The target is a DUF3116 family protein from Brevibacillus, possibly a single domain of it. The site is a largely helical surface rich in charged side chains, and the binder is an antibody Fv.

Target sequence: MSLDYFDQIIKRLSREDLTVLEILRDRQATLAKSSMSMDKLQHESEMSRALLRKTVYRLNANYFIESEANNRNQSYFLTSYGDQALTKIKEIEGGI

Starting binder: VH: EVQLQESGPSLVKPSQTLSLTCSVTGDSIRINRVSWIRKFPGNKLEYMGYIDGSGSTSYHPSLKSRISITRDTSKNQHYLQLSSVTTEDTATYYCANRMLAYWGEGTLVTVSA VL: DIVLTQSPATLSVTPGDSVSLSCRASQSVRDYLHWYQQKSHESPRLLIKYADELNSGIPSRFSGSGSGTDFTLSINSVETEDFGMYFCQQDAFSPPTFGGGTKLEIK

Here is the predicted structure of the unmutated complex.
Amino acid sequence: MSLDYFDQIIKRLSREDLTVLEILRDRQATLAKSSMSMDKLQHESEMSRALLRKTVYRLNANYFIESEANNRNQSYFLTSYGDQALTKIKEIEGGI
Amino acid sequence: EVQLQESGPSLVKPSQTLSLTCSVTGDSIRINRVSWIRKFPGNKLEYMGYIDGSGSTSYHPSLKSRISITRDTSKNQHYLQLSSVTTEDTATYYCANRMLAYWGEGTLVTVSA
Amino acid sequence: DIVLTQSPATLSVTPGDSVSLSCRASQSVRDYLHWYQQKSHESPRLLIKYADELNSGIPSRFSGSGSGTDFTLSINSVETEDFGMYFCQQDAFSPPTFGGGTKLEIK
């Protein structure tokens, strides 16, 4: 993935996208075994279920998060790409 | 990756306003909730309130008339103001991230004449 | 507000002992109950999230159990670095609230 493409995708991330990425990072949901369920993501993001589903679907399609299918509920964890995206957007917005 | 650091005066006189700053690195204040918590001398913890990435606030009901949490996105800083303090506001004050997984080092504020 | 009652207030043990700390909520908080450790002159450290999920980097001698109103933090074979304060915290209802703490001290 080129740096130009990655930078363009990062700038398209919505507040909802960034909220989900931050929750996953803050809860250290960075591995399949520590993945976070949809119910707990909804609890911590304070989103409607429909909005959250759209958000995680979009993030998963861009490989910023990964799903861990476990029979009853989808769970998600932050990928290295998701972590890089979050770090880069904070550098742009925060000057850090 | 996330680092938080509280700063401000360690001594405040009764009836004055306590003002503290939380400096955040490795996280953007526009996309994350920052919470304030205090620990009283007897090990009692109280969640004071938060400001989220949209700038919306929520305050503990017992503090609502005296508390203000604000932010400056250009400085990656959050601010706590607590007005009309008494000696019962003496505590160690912490800022923490949305999930209370990362806490600052804490700053002791003593309210004394 | 949800009141979290921790017991005992103080627990005196010898390193190597196994212990359990109790947290009871005034009404059901489901599994939205979290455990923190705070040693002297340190910030709180998240140990257990959602009643029984061990936080990353926390030793496996720590475990949590319970749901609803009754919760337990267990430490198998206490080590010298484990002495300090332990708090439970709920965020099922606003405002989030903390228990009064249990002090784990050397006998």
């Amino acid at each position: 993935m080129s740096l130009d493409y990655f930078d363009q995708i990062i700038k398209r991330l919505s507040r909802e996208d960034l909220t989900v990425l931050e929750i996953l990072r803050d809860r250290q949901a960075t591995l399949a075994k520590s993945s976070m369920s949809m119910d707990k993501l909804q609890h911590e993001s304070e989103m409607s279920r429909a909005l959250l589903r759209k958000t995680v679907y979009r993030l998963n399609a861009n490989y910023f998060i990964e799903s861990e299918a476990n029979n009853r509920n989808q769970s998600y964890f932050l990928t290295s790409y998701g972590d890089q995206a979050l770090t880069k957007i904070k550098e742009i917005e925060g000057g850090i | 990756e996330v680092q938080l650091q509280e700063s401000g005066p360690s001594l405040v006189k009764p009836s004055q306003t306590l003002s503290l700053t939380c400096s955040v690195t490795g996280d953007s204040i526009r996309i994350n909730r920052v919470s304030w918590i205090r620990k009283f001398p007897g090990n009692k913890l109280e969640y004071m309130g938060y400001i989220d990435g949209s700038g919306s606030t929520s305050y503990h009901p017992s503090l609502k008339s005296r508390i203000s949490i604000t932010r400056d996105t250009s400085k990656n800083q959050h601010y706590l103001q607590l007005s009309s303090v008494t000696t019962e506001d003496t505590a160690t004050y912490y800022c923490a991230n949305r999930m209370l997984a990362y806490w600052g080092e804490g700053t002791l504020v003593t309210v004394s004449a | 507000d949800i009141v979290l009652t921790q017991s005992p207030a103080t627990l005196s043990v010898t390193p190597g002992d196994s212990v359990s700390l109790s947290c009871r909520a005034s009404q059901s908080v489901r599994d939205y109950l979290h455990w923190y450790q705070q040693k002297s002159h340190e910030s709180p450290r998240l140990l257990i999230k959602y009643a029984d999920e061990l936080n990353s980097g926390i030793p496996s001698r720590f475990s949590g159990s319970g749901s609803g109103t009754d919760f337990t933090l267990s430490i198998n074979s206490v080590e010298t670095e484990d002495f300090g304060m332990y708090f439970c915290q709920q965020d099922a209802f606003s405002p989030p609230t903390f228990g009064g703490g249990t002090k784990l001290e050397i006998k």

Binder residues are marked HC (heavy chain) or LC (light chain), and unmarked residues belong to the target. Numbering runs sequentially along each chain. Each variant is built on and compared with the parent, the best design so far. All structures and outcomes here are computed, not measured.

## Variant 1

What does HC R33I + HC S54A + LC E53D do, across CDR-H1, H2 and L2?

Prediction: The variant is predicted to bind more weakly. In the parent, HC R33 forms a salt bridge with E46, LC E53 forms one with K40, and HC S54 grazes R15. Isoleucine cannot pair with a carboxylate and aspartate has less reach than glutamate, but the model cannot place this variant reliably, so the cause is uncertain.

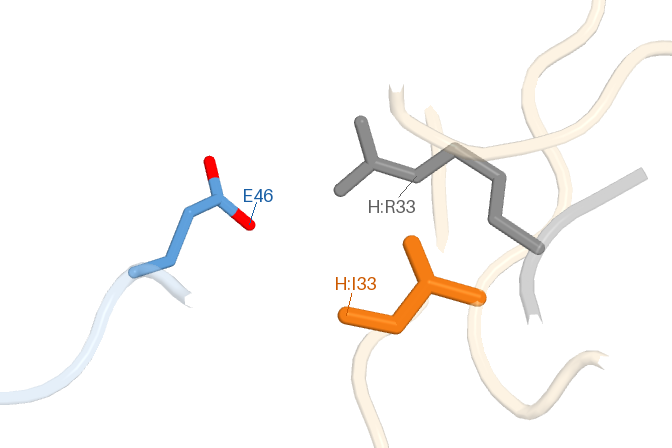
HC R33I near E46, with the old side chain gray, the new one orange and the target blue. Here and below, any dashes link polar atoms that lie close in one sampled model; the description keeps to bonds found in a majority of the models.

## Variant 2

How does HC R30N + HC I31F + HC M99D fare, in CDR-H1 and H3?

Prediction: Predicted binding is far weaker, and no dependable pose emerges. The parent's HC R30 pairs with E93, HC I31 rests against L18 and E22, and HC M99 lies against R27 and E44. Lost charge pairing, added bulk or an acid beside E44 could each contribute.

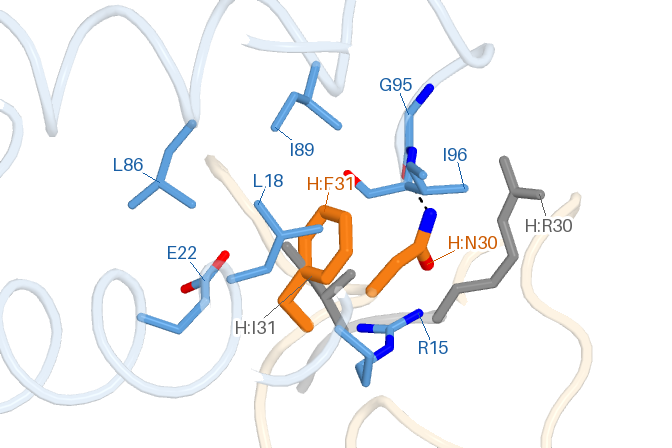
HC I31F and HC R30N with R15, L18, E22, L86 and I89.

## Variant 3

What follows from HC M99I + LC S94R, in CDR-H3 and L3?

Prediction: The modelled interaction gets stronger, and this variant becomes the parent. LC S94 had no lasting contact, whereas the long, positive arginine forms a salt bridge with E46. HC I99 keeps the packing against R27 and trades E44 for D26. Elsewhere, the LC S56 backbone gains a hydrogen bond to Q28, while HC D27 loses K90. Either mutation could account for the gain.

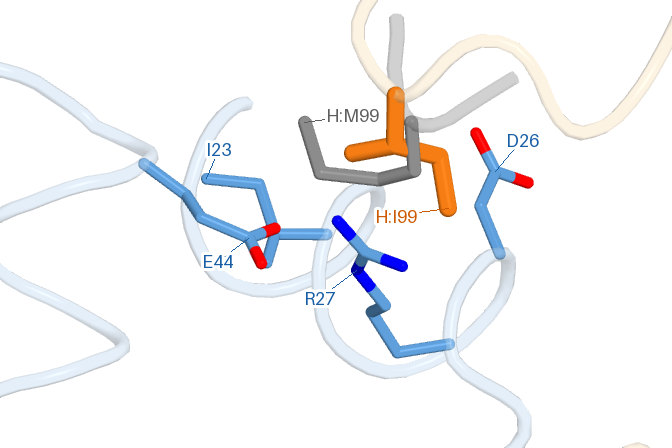
HC M99I with I23, D26, R27 and E44.

## Variant 4

What about HC I31F + HC I99M + LC Y32F, in CDR-H1, H3 and L1?

Prediction: This variant is far less likely to bind, by the model, and its placement is unreliable. It undoes the isoleucine lying against D26 and R27, removes the hydroxyl from the ring against H43, and again enlarges HC I31 beside L18 and E22. HC I31F is shared with variant 2, so crowding is a suspect, though unproven.

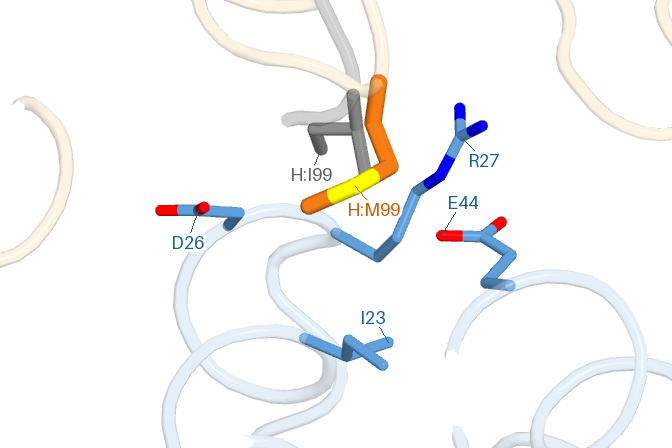
HC I99M with I23, D26, R27 and E44.

## Variant 5

How does CDR-H1 respond to HC D27R + HC S28G?

Prediction: The pair is computed to be unfavorable. HC D27 sat near the like-charged E22 but also formed a salt bridge with R25, and arginine finds no stable partner. HC S28 brushed K90 and E93, while glycine only brushes T87. HC I31 also loses L18. The lost bridge or a more flexible loop may outweigh any relief of repulsion.

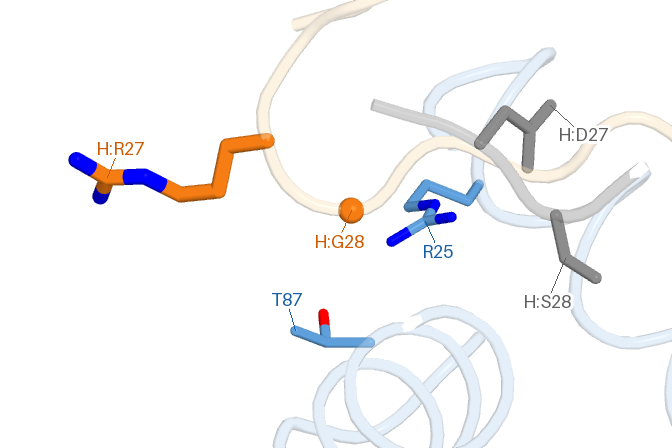
HC D27R and HC S28G with R25 and T87, the old binder overlaid on the new pose.

## Variant 6

Does LC A92K, in CDR-L3, change anything?

Prediction: Predicted binding is about the same, and the parent stays. Alanine and lysine both make only glancing contact with H43, so the added charge apparently finds no partner.

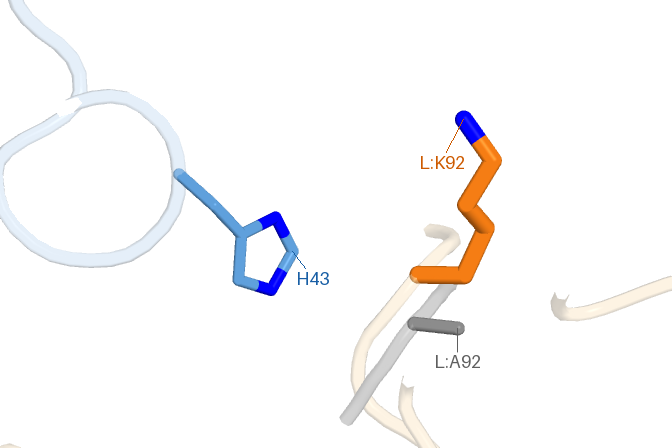
LC A92K beside H43.

## Variant 7

What is the effect of LC D91N, in CDR-L3?

Prediction: The variant is predicted to bind more tightly and becomes the parent. The residue keeps its backbone hydrogen bond to H43 and exchanges a salt bridge with R27 for a hydrogen bond to E44. LC K49 and LC Y50 gain contacts with R27, while HC Y102 loses its packing against D26. A neutral amide probably suits this spot because it can donate a hydrogen bond to E44, which aspartate would repel.

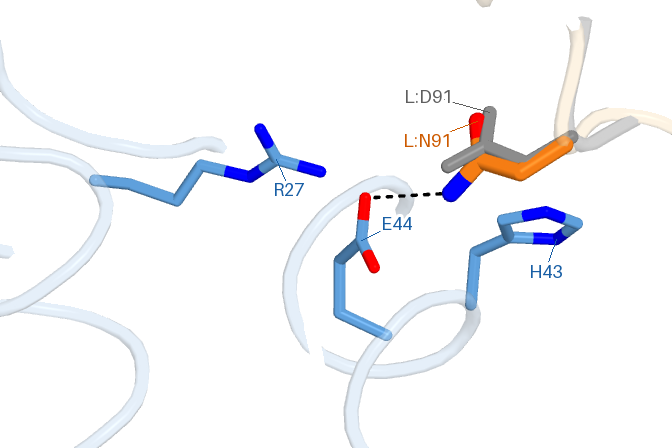
LC D91N with R27, H43 and E44.

## Variant 8

Where does HC I31Y + LC Y50R + LC R94K lead, in CDR-H1, L2 and L3?

Prediction: The modelled interaction gets much weaker, with no trustworthy pose. In the parent, HC I31 fits against R15 and L18, LC R94 pairs with E46, and LC Y50 lies against R27 and K40 while hydrogen bonding to R27 and E44. Arginine among those positive residues could be repelled, and a ring at HC 31 may again crowd the site. The effects cannot be separated.

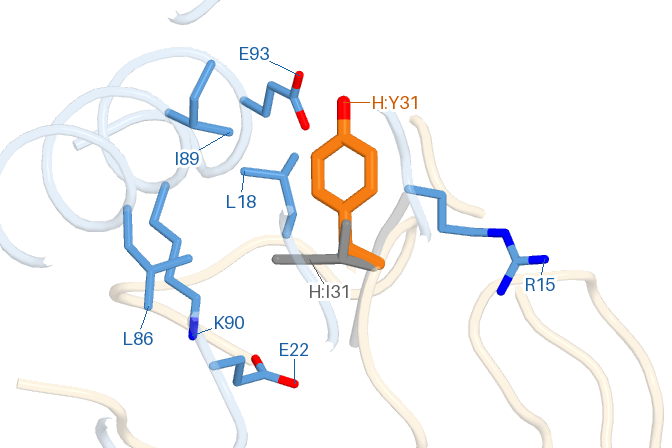
HC I31Y with nearby residues including R15, L18 and E22, the variant overlaid on the earlier pose.

## Variant 9

How does HC R33N + HC S54G compare, in CDR-H1 and H2?

Prediction: Predicted binding is weaker. HC 33 gives up its salt bridge with E46 for a hydrogen bond to E22, while HC 54 still only skims R15. The binder shifts, and HC S28 and HC R30 lose their bonds to E93. The missing arginine is the likelier cause, although it is not changed alone.

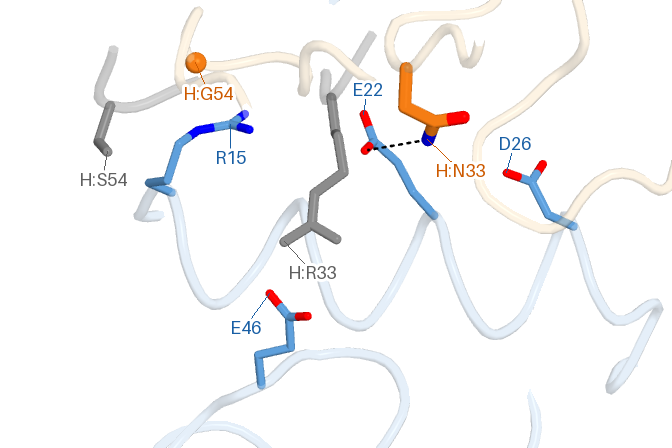
HC R33N and HC S54G with R15, E22, D26 and E46.

## Variant 10

What happens with HC R30I + HC I31L, in CDR-H1?

Prediction: These mutations are computed to be strongly unfavorable. HC 30 swaps its salt bridge with E93 for packing against I89 and K90, and leucine at HC 31 loses isoleucine's hold on R15 and L18. The binder moves, and HC R98 replaces HC R33 at E46. Leucine matches isoleucine in size, so branching may matter, but either mutation could drive the shift.

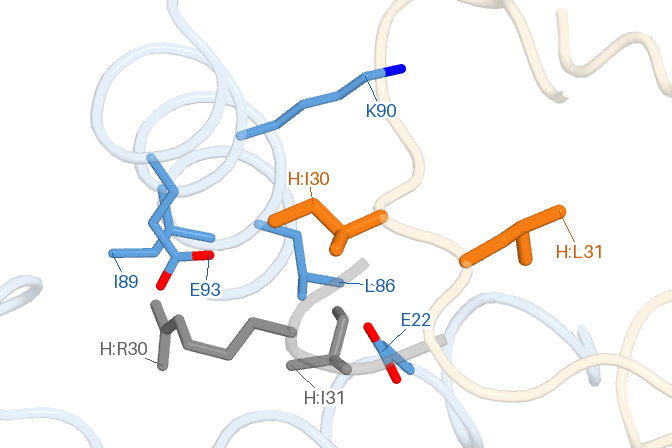
HC R30I and HC I31L with E22, L86, I89, K90 and E93, the old binder overlaid on the new pose.

## Variant 11

What does HC R33Y do alone, in CDR-H1?

Prediction: The variant is less likely to bind, by the model. Tyrosine only grazes E46, where arginine formed a salt bridge. The pose changes: HC R30 gains a bridge to E22, but HC S28 loses its bond to E93 and HC I31 leaves L18. Together with variants 1 and 9, this suggests that the positive charge at HC 33 helps anchor the binder.

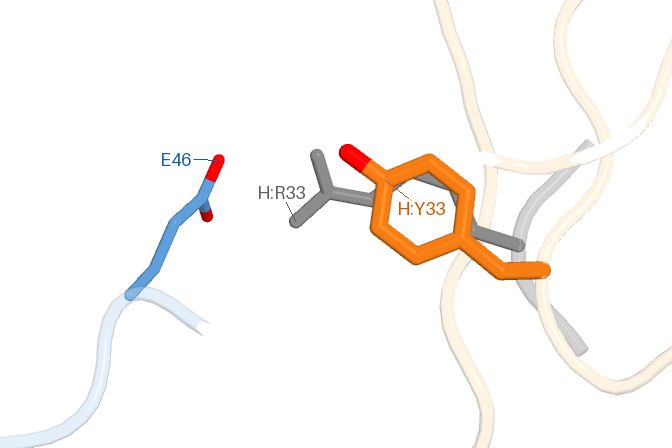
HC R33Y beside E46.

## Variant 12

What comes of HC A101S + LC R30E + LC A92K, in CDR-H3, L1 and L3?

Prediction: Predicted binding is stronger, and all three mutations pass into the new parent. The contacts do not explain why. HC 101 still just brushes D26, LC 92 still brushes H43, and LC 30 loses its faint contact with H43. LC A92K made no difference alone on an earlier parent, which hints at the other mutations or the combination.

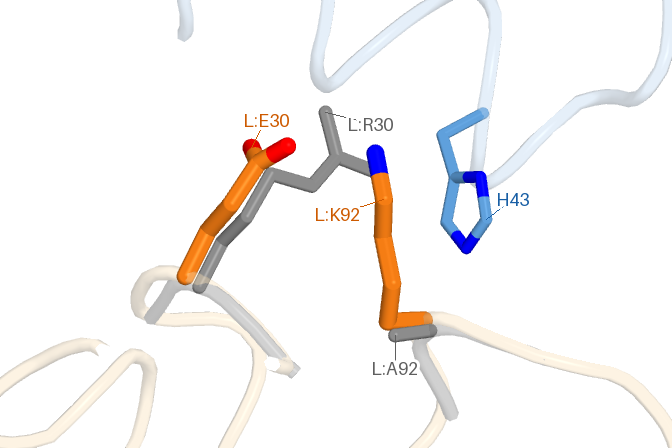
LC A92K and LC R30E with H43.

## Variant 13

How does HC G26Y + HC Y102S + LC R94W fare, in CDR-H1, H3 and L3?

Prediction: The variant is predicted to bind far more weakly. None of the new residues holds a contact. Tryptophan forfeits the salt bridge with E46, and light touches vanish between HC 26 and K90 and G94, and between HC 102 and D26. The binder shifts, bringing HC R98 to E46 but breaking CDR-H1 bonds to K90 and E93. Losing the arginine or the flexible glycine could each be costly.

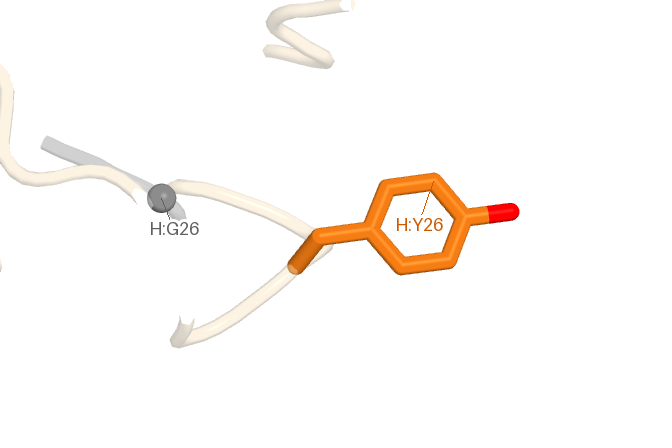
HC G26Y, the old binder overlaid on the new pose, with no target residue close enough to draw.

## Variant 14

What about HC R30I + HC S58Y + LC F93Q, in CDR-H1, H2 and L3?

Prediction: The modelled interaction is essentially unchanged, so the parent is kept. HC 30 loses its salt bridge with E93 and its hydrogen bond to the L13 backbone, and rests against G95 instead. HC 58 and LC 93 have no steady contacts before or after. In the shifted pose, HC I29 meets L86 and backbone hydrogen bonds form to K90 and R15, which may compensate.

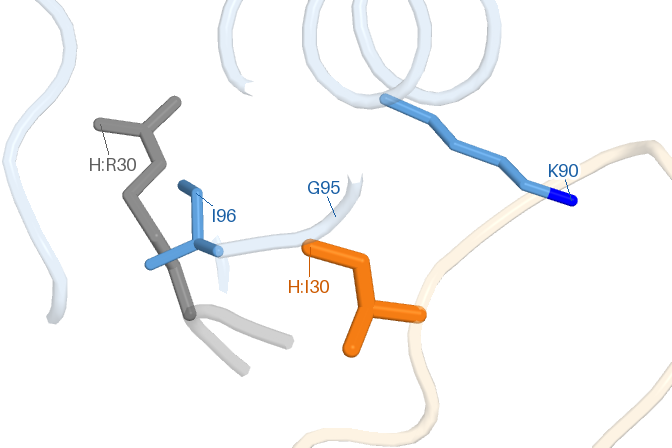
HC R30I with K90, G95 and I96, the old binder overlaid on the new pose.

## Variant 15

Does LC D52S, in CDR-L2, make a difference?

Prediction: The mutation is computed to be neutral and is not kept. Neither aspartate nor serine engages the target, so this charge appears dispensable.

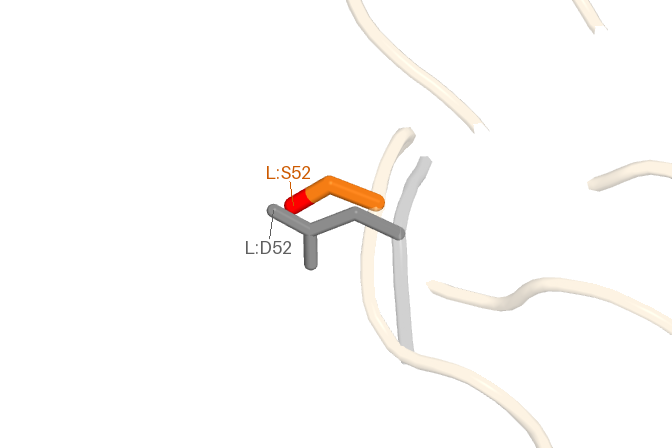
LC D52S, with no target residue close enough to draw.

## Variant 16

What results from HC S54Q + LC Y32T + LC E53I, in CDR-H2, L1 and L2?

Prediction: The modelled interaction gets weaker. LC Y32 lay against K40 and H43, whereas the small threonine only skims R27. The other mutations turn faint contacts into packing, HC 54 against R15 and LC 53 moving from K40 to Q28. However, HC N97 loses its bond to D26 and HC I99 loses R27. Removing the broad aromatic surface plausibly outweighs the gains.

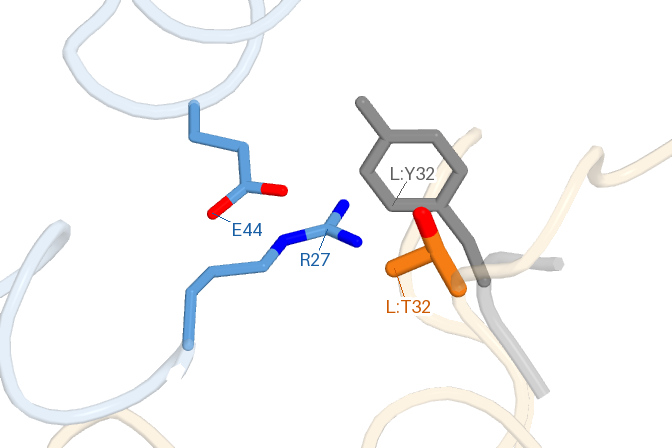
LC Y32T with R27 and E44, the old binder overlaid on the new pose.

## Variant 17

How does HC R30I + LC F93Q behave, in CDR-H1 and L3?

Prediction: The variant is about as likely to bind, by the model, and the parent remains. LC 93 stays out of contact. HC 30 loses E93 and L13, but in a shifted pose it nestles against L86, I89 and K90, and its backbone bonds to R25. Nonpolar packing seems able to replace this salt bridge. That casts suspicion on HC I31L in variant 10, although the parent there was different.

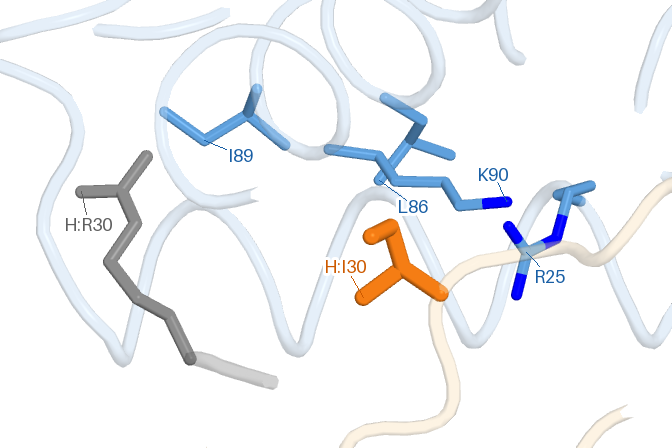
HC R30I with R25, L86, I89 and K90, the old binder overlaid on the new pose.

## Variant 18

What does HC S101L do, in CDR-H3?

Prediction: Predicted binding holds roughly level, and serine is retained. Leucine presses against D26, which serine only brushed, while HC R98 trades its bond to the E44 backbone for a salt bridge with E22. Nonpolar contact with an acidic residue may offer little.

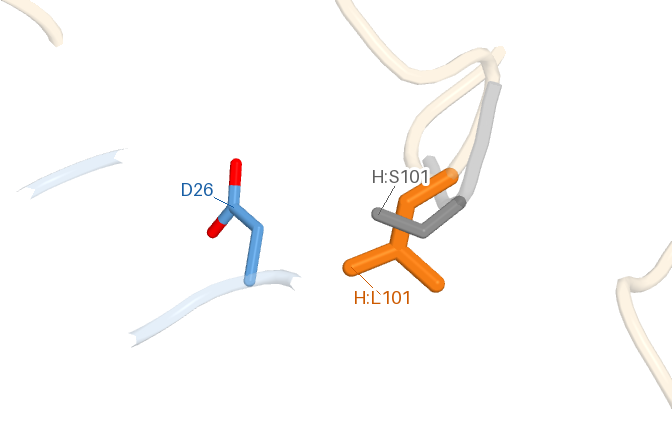
HC S101L beside D26.

## What this target favors

The best design is variant 12, which carries HC M99I + HC A101S + LC R30E + LC D91N + LC A92K + LC S94R. It is predicted to bind far more tightly than the starting design, and the model is confident in its interface.

Final binder: VH: EVQLQESGPSLVKPSQTLSLTCSVTGDSIRINRVSWIRKFPGNKLEYMGYIDGSGSTSYHPSLKSRISITRDTSKNQHYLQLSSVTTEDTATYYCANRILSYWGEGTLVTVSA VL: DIVLTQSPATLSVTPGDSVSLSCRASQSVEDYLHWYQQKSHESPRLLIKYADELNSGIPSRFSGSGSGTDFTLSINSVETEDFGMYFCQQNKFRPPTFGGGTKLEIK

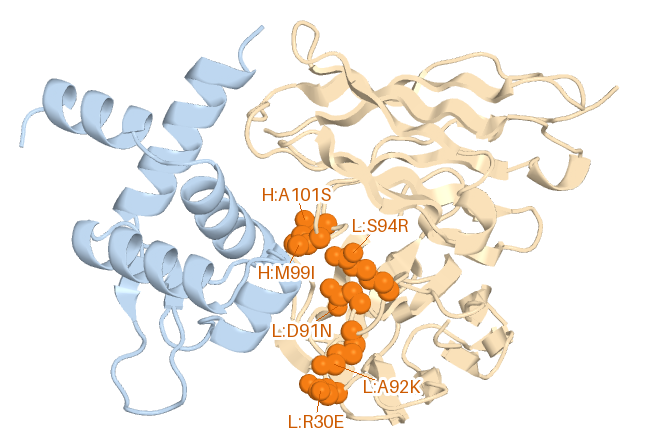
The final complex, with the target pale blue, the binder pale orange and the side chains that differ from the start as orange spheres.

The predictions favor arginines at HC 33 and LC 94, both facing E46, and a neutral hydrogen bond donor at LC 91 beside E44. They also favor isoleucine at HC 31 against R15, L18 and E22, isoleucine at HC 99 against D26 and R27, and tyrosines at LC 32 and LC 50 across R27, M36, K40 and H43. Only HC 33 and LC 91 are changed in isolation, so the other preferences are less certain.

HC D27 and LC D31 add salt bridges to K90 and K40. HC R30 pairs with E93, though isoleucine can be tolerated there in a different pose. LC 52, LC 92 and HC 101 accept the single changes tried.

The predictions argue against removing the arginines facing E46 or placing an acid at LC 91. More tentatively, they disfavor rings or leucine at HC 31, a small residue at LC 32 and a positive charge at LC 50.